User: The target is a DUF2314 domain-containing protein.

Target sequence: MNCPAPLAAALQAVAAGLPDATNHYFVKANYYDHVDGDQERWWLAVMWLNEETSRNFELGPDALQLDVLLDGRRLAHWTRVSIPYAEIWDILHQRTKGSPNPNGWATLHYDHAAMRMPPVG

Starting binder: GEVRIIFKGENISEDEALQIIEDHKKDFLSFPRLKALLNSSDYDIVITIEARANDDDDSGVGPVTLYPTIRFIDIADPSNVITIKILINTPRN

Structure prediction before any mutation:
Amino acid sequence: MNCPAPLAAALQAVAAGLPDATNHYFVKANYYDHVDGDQERWWLAVMWLNEETSRNFELGPDALQLDVLLDGRRLAHWTRVSIPYAEIWDILHQRTKGSPNPNGWATLHYDHAAMRMPPVG
Amino acid sequence: GEVRIIFKGENISEDEALQIIEDHKKDFLSFPRLKALLNSSDYDIVITIEARANDDDDSGVGPVTLYPTIRFIDIADPSNVITIKILINTPRN
């Protein structure tokens, strides 16, 4: 796992807590990649992780990989995504379902220096 | 410049999608380049929001996924367009 120790600790806490459906996490990254295809890269990615909406959470050598629900056009359509550790800038945790801005979200990881946009606007 | 919103929703209203975007505004404004573009008077702004939510039954537990594409169109040279594609995956309130 090639990432800074603080981020590694936060991601390990997410992995340990995800099987409990009362845990809700946001993972915020500059982008994510699709594991199984050439897709256009979407920037400023924010992903909600919960036991009911994420599967097969895997901490690889350079990236977090998991299945998420991104396509509402087909019920239970899972997408395998890869989020490079270098691109993750914020991880939030809460034990109640809600928007990312309610009181009660705990910051597990924040790295302002990791935030970046594509060059050339 | 002018701001225009184009909305394409599946099982979600424009009002709900815009509220989700508003809830994430602080994250967007934390990126200095994006903040500068949003605050500039040099561009017309077109925001196309594709939004996908689970079926309208009582499940309500699935995520909402928004695919905002923000285009900054240079008023002095409209062939000069900066495009930013954003993904927001979040619980439905």

All structures and binding effects here are computed predictions, untested by experiment.

What do the binder edits Asn89Met and Pro91Phe do?

Advisor: They are predicted to boost binding, so this design becomes the reference that the next edits build on. Binder Met89 keeps the backbone pairing with target Val46 and Trp48, but trades asparagine's side-chain hydrogen bonds for nonpolar contact with target Met47, Trp48 and Val68. Binder Phe91 stays against target Phe26 and Trp48 and reaches Pro100 and Trp105. Burying more nonpolar surface may help, though neither edit can take sole credit.

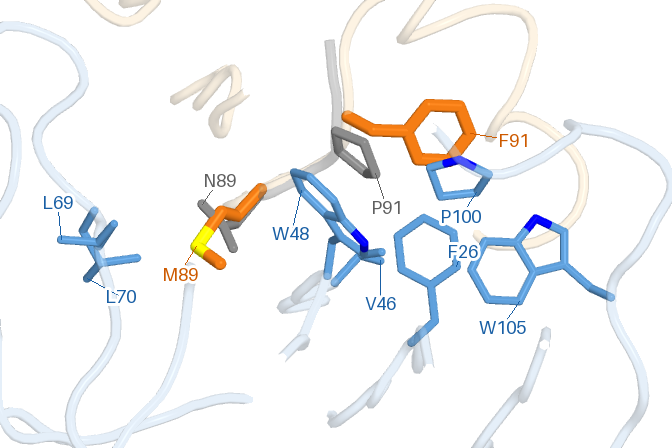
Asn89Met and Pro91Phe near target Phe26, Val46 and Trp48, with old side chains gray, new ones orange and target residues blue. Dashes in these pictures mark polar contacts in a single prediction; a bond that most other predictions lack is treated as absent in the text.

User: What about Phe28Ile and Phe31Tyr?

Advisor: This step is predicted to boost binding, and both edits enter the reference. Binder Tyr31, in a loop, still lies against target Leu44, Met115 and Arg116, and adds hydrogen bonds to target Asn30 and Trp89. In the binder's first helix, Ile28 only grazes target Leu44, where phenylalanine rested. The new hydroxyl is a plausible source of the gain, but is not tested alone.

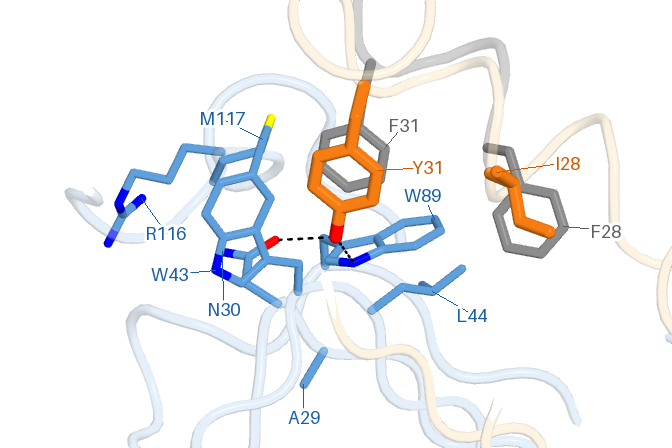
Phe31Tyr and Phe28Ile near target Asn30, Leu44 and Trp89.

User: How do Asn54Thr, Pro63Phe and Phe91Pro fare?

Advisor: Together they are predicted to boost binding, and all are carried forward. On the binder's second strand, Thr54 hydrogen-bonds to the backbone of target Arg73, a residue asparagine hardly reached. On its third, Phe63 extends proline's contacts with target Trp48 and Thr53 to Leu69 and Gly72, perhaps covering that surface better. Restored binder Pro91 gives up target Trp105 but retains Phe26, Trp48 and Pro100.

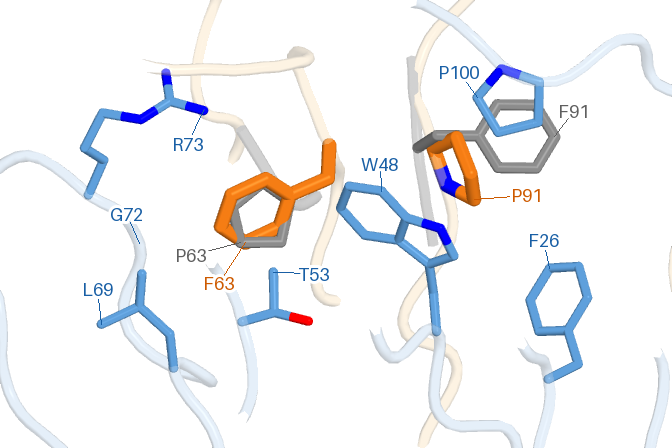
Pro63Phe and Phe91Pro near target Phe26, Trp48 and Leu69.

User: And Leu87Tyr with Met89Leu?

Advisor: The pair is predicted to diminish binding sharply, so the reference stands. Both sit on the binder's fourth strand, whose backbone pairing with the target persists. Binder Tyr87 keeps leucine's partners and adds target Trp42, while binder Leu89 exchanges target Thr53 and Val68 for Trp48. The ring may be too bulky, or the branched leucine may lack methionine's reach.

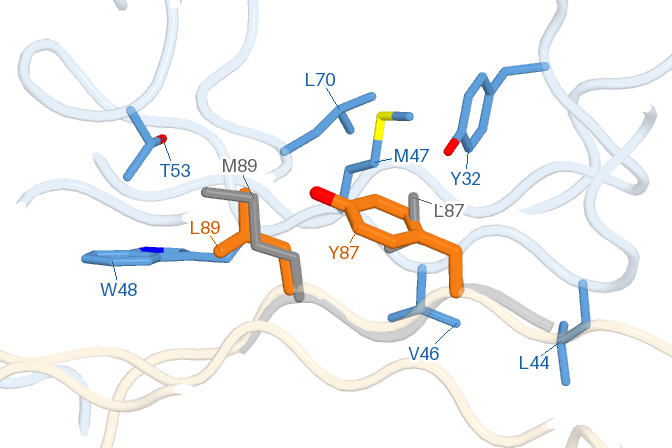
Leu87Tyr and Met89Leu near target Tyr32, Trp48 and Thr53.

User: What happens with Asp27Tyr, Asp57Phe and Lys85Arg?

Advisor: They are predicted to diminish binding and are dropped. Binder Tyr27 loses the salt bridge to target Lys28, and binder Phe57 loses the one to target Arg73, settling instead near target Trp48 and Leu69. Binder Arg85 preserves lysine's contacts, including the bridge to target Glu40. The lost charge pairs may outweigh the added nonpolar contact.

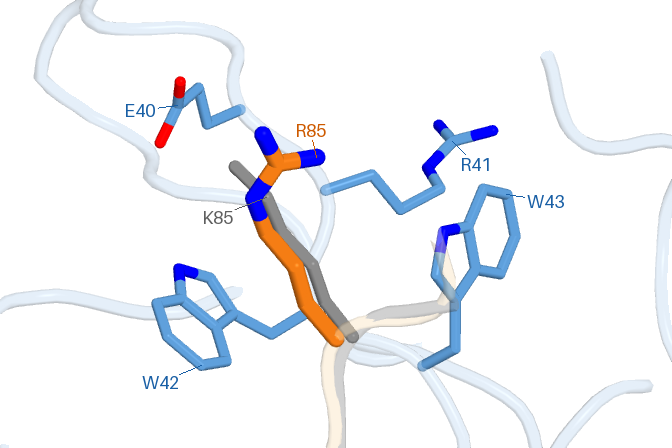
Lys85Arg near target Glu40, Trp42 and Trp43.

User: What about Tyr31Glu, Gly60Glu and Lys85Asp?

Advisor: This combination is predicted to diminish binding, leaving the reference unchanged. Binder Glu31 lacks the hydrogen bonds to target Asn30 and Trp89, and binder Asp85 cannot form a salt bridge with target Glu40. Binder Glu60 gains one with target Arg73 but sits near the similarly charged target Glu52. Any of these acidic substitutions could contribute.

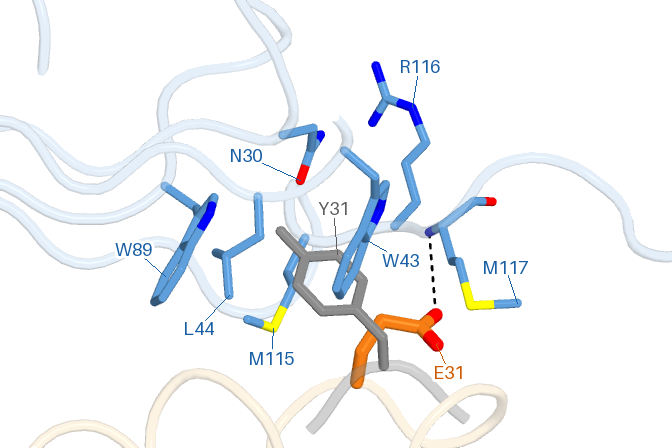
Tyr31Glu near target Asn30, Trp89 and Arg116.

User: How does Tyr31Phe with Thr54Asn compare?

Advisor: Restoring these starting residues is predicted to diminish binding, so neither is kept. Binder Phe31 retains most nonpolar contacts but has no hydroxyl for target Asn30 and Trp89. Binder Asn54 touches target Gly72 without threonine's bond to the target Arg73 backbone. Missing hydrogen bonds at either site could explain the decline.

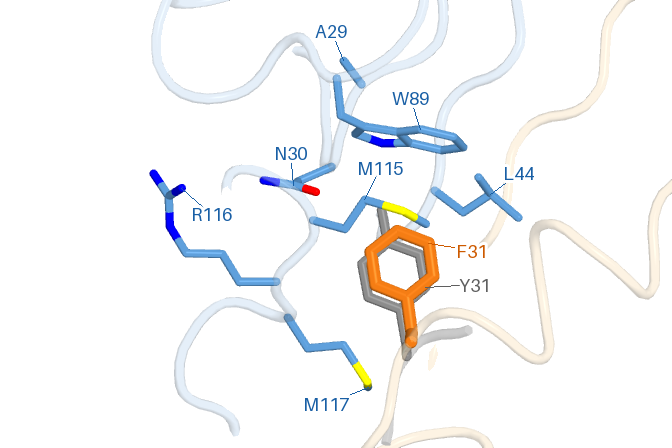
Tyr31Phe near target Asn30, Leu44 and Trp89.

User: What do Glu10Trp and Thr54Leu do?

Advisor: They are predicted to diminish binding greatly and are discarded. Binder Glu10's salt bridge to target Arg74 disappears, as does binder Thr54's hydrogen bond to target Arg73, and both replacements merely brush target Gly72. Binder Arg52 also loses its bridge to target Asp71. This charged target loop seems to favor polar partners at these positions.

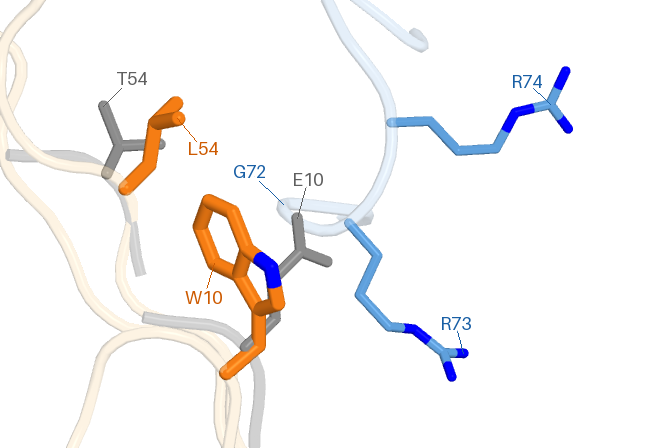
Thr54Leu and Glu10Trp near target Gly72, Arg73 and Arg74.

User: And Leu34Asp with Tyr67Thr?

Advisor: This step is predicted to diminish binding substantially, and the reference holds. In the binder's second helix, Leu34 only skims target Met117, and aspartate finds no lasting partner. Binder Thr67 touches target Trp42, as tyrosine does. These local contacts explain little, although elsewhere the binder loses a salt bridge to target Arg74 and a hydrogen bond to target Arg73.

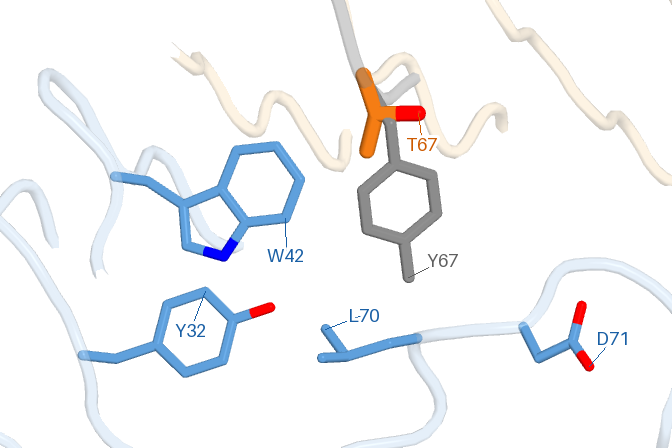
Tyr67Thr near target Tyr32, Trp42 and Leu70.

User: What about Tyr31Leu and Tyr67Phe?

Advisor: These edits are predicted to diminish binding and are not retained. Binder Leu31 contacts only target Leu44, giving up tyrosine's hydrogen bonds and its contacts with target Met115, Arg116 and Met117. Binder Phe67 still rests against target Trp42, so position 31 looks the likelier cause.

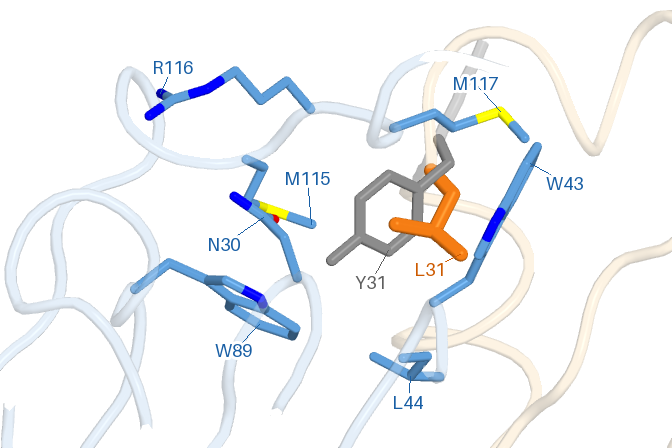
Tyr31Leu near target Asn30, Leu44 and Met115.

User: What if Tyr67Phe comes with Glu2Lys instead?

Advisor: Predicted binding is essentially unchanged, and the reference stays. Binder position 2 makes no persistent target contact with either side chain, and binder Phe67 keeps target Trp42. The hydroxyl at position 67 thus appears dispensable, which points to Tyr31Leu as the costly edit in the previous step.

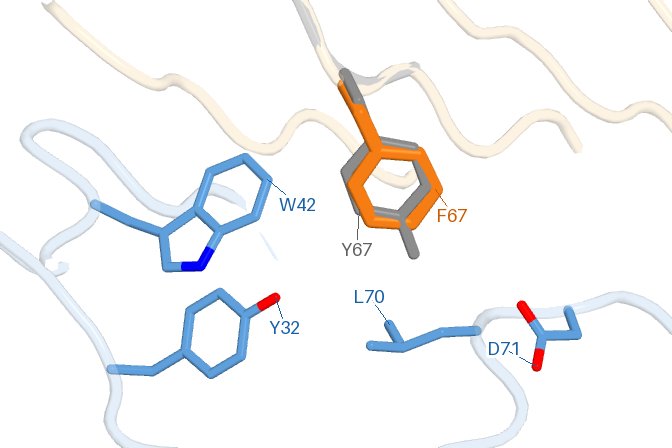
Tyr67Phe near target Tyr32, Trp42 and Leu70.

User: How do Lys85Met and Ile86Trp fare?

Advisor: They are predicted to diminish binding and are set aside. Binder Met85 keeps contact with target Trp42 and the backbone bond to target Trp43, but has no charge to pair with target Glu40. Binder Trp86 meets only target Leu44, just as isoleucine does. Its extra bulk apparently fails to offset the lost salt bridge.

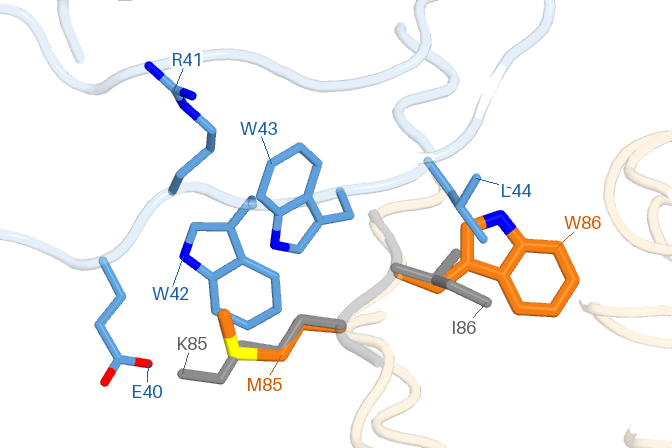
Lys85Met and Ile86Trp near target Glu40, Trp42 and Leu44.

User: What follows from Asp56Met, Phe63Asp and Leu87Val?

Advisor: This set is predicted to diminish binding, so the reference remains. Binder position 56 has no stable target contact before or after. Binder Asp63 gains a salt bridge to target Arg73 but loses target Thr53, Leu69 and Gly72. The shorter binder Val87 picks up target Trp42 yet no longer reaches Met47 or Leu70. Reduced nonpolar coverage at either site may be responsible.

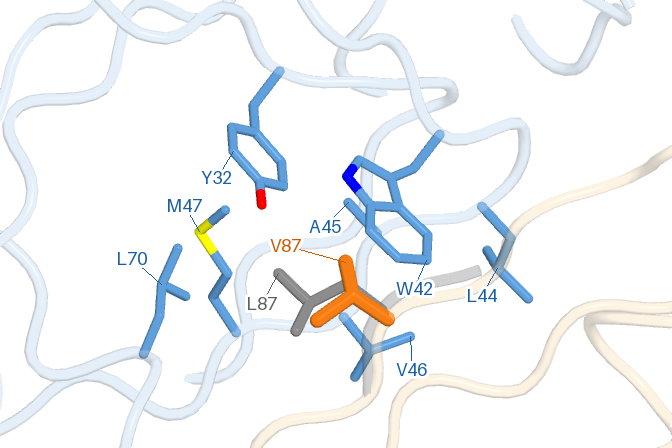
Leu87Val near target Tyr32, Met47 and Leu70.

User: And Tyr31Phe with Val61Ala?

Advisor: The pair is predicted to diminish binding and is dropped. Binder Phe31 again lacks the hydrogen bonds to target Asn30 and Trp89. In a binder loop, Ala61 keeps the backbone bond to target Arg73 but loses valine's contact with target Trp48 and Gly98. Both losses may matter.

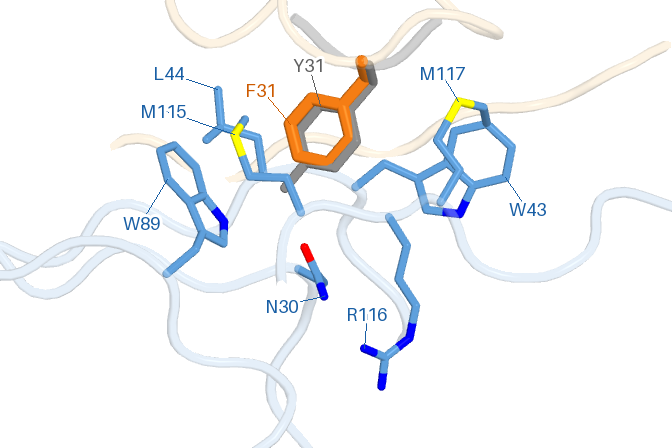
Tyr31Phe near target Asn30, Trp43 and Trp89.

User: What about Tyr31Phe with Ile84Leu?

Advisor: This too is predicted to diminish binding, and the reference is kept. Binder Leu84 stays beside target Met117 while exchanging target Trp43 for Pro118, and binder Phe31 forfeits the same hydrogen bonds. Tyr31Phe has now fared worse with different companions, which suggests that the hydroxyl matters, even though the edit never appears alone.

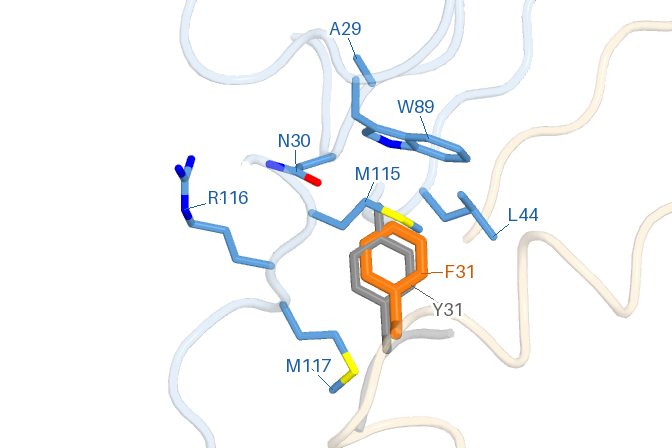
Tyr31Phe near target Asn30, Trp89 and Met117.

User: What do Lys85Ile, Ile86Ser and Leu87Lys do?

Advisor: They are predicted to diminish binding severely and are not adopted. Binder Ile85 loses the salt bridge to target Glu40. Binder Ser86 replaces nonpolar contact with hydrogen bonds to the backbone of target Trp43 and Leu44. Binder Lys87 lies against target Trp42, leaving leucine's site among target Tyr32, Ala45, Met47 and Leu70. A charge probably suits that nonpolar patch poorly.

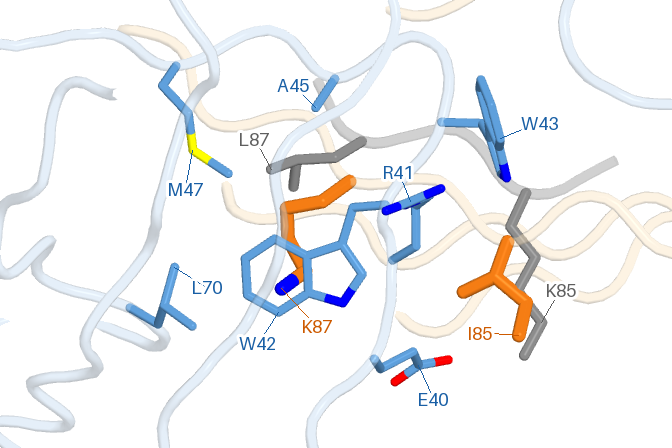
Leu87Lys and Lys85Ile near target Glu40, Trp42 and Met47.

User: How about Leu34Phe, Leu87Phe and Met89Asn?

Advisor: This step is predicted to diminish binding by a wide margin, so the reference stands. Binder Phe34 makes fuller contact with target Met117, and binder Phe87 adds side-chain contact with target Trp42 and Val46. Binder Asn89 bonds to the target Trp48 backbone but loses target Thr53 and Val68. As with Leu87Tyr and Met89Leu, the cost could come from a ring at binder position 87 or from losing methionine. More contacts need not mean a better fit.

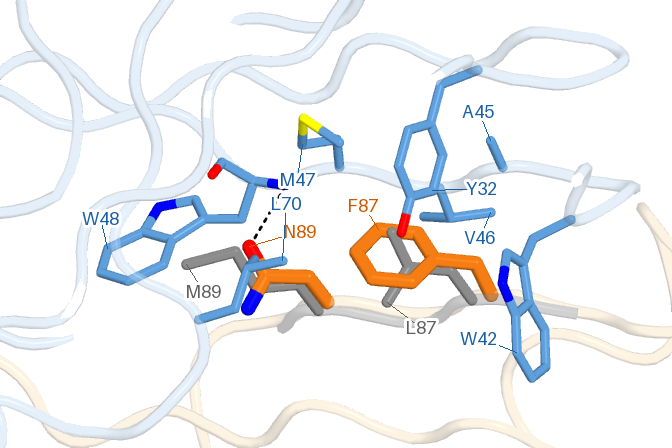
Leu87Phe and Met89Asn near target Tyr32, Trp48 and Leu70.

User: Which design is best overall?

Advisor: The reference from the third step is predicted to bind far better than the start, and its interface is modeled with confidence. It carries Phe28Ile, Phe31Tyr, Asn54Thr, Pro63Phe and Asn89Met, with binder Pro91 restored.

Final binder: GEVRIIFKGENISEDEALQIIEDHKKDILSYPRLKALLNSSDYDIVITIEARATDDDDSGVGFVTLYPTIRFIDIADPSNVITIKILIMTPRN

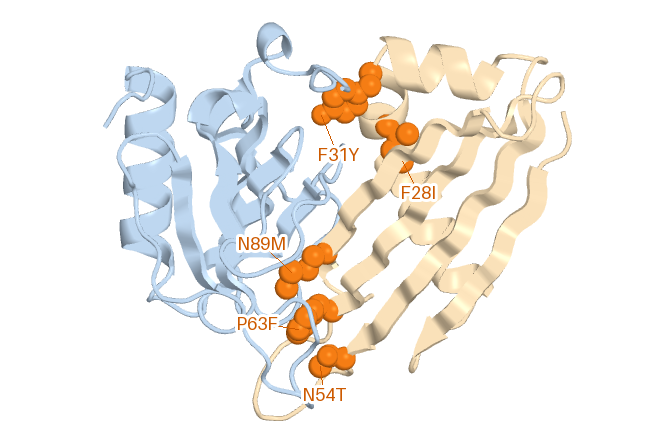
The final complex, with the target pale blue, the binder pale orange and side chains that differ from the start as orange spheres.

User: What does this target want from a binder?

Advisor: The predictions favor a binder strand that pairs with the target backbone from Trp43 to Trp48. Along it, they favor a positive charge at position 85 for target Glu40, leucine at 87 for the patch around target Met47 and Leu70, and flexible methionine at 89 reaching target Val68.

Beside that strand, they favor binder Tyr31, whose ring covers nonpolar surface while its hydroxyl can bond to target Asn30 and Trp89, and binder Phe63 against target Trp48 and Leu69. The target loop from Asp71 to Arg74 is met by polar binder residues Glu10, Arg52, Thr54 and Asp57, while binder Asp27 pairs with target Lys28.

Because the edits come in groups, these preferences are inferences. The predictions argue against removing binder Tyr31's hydroxyl, trading salt bridges for nonpolar bulk, or making binder position 87 aromatic, smaller or charged.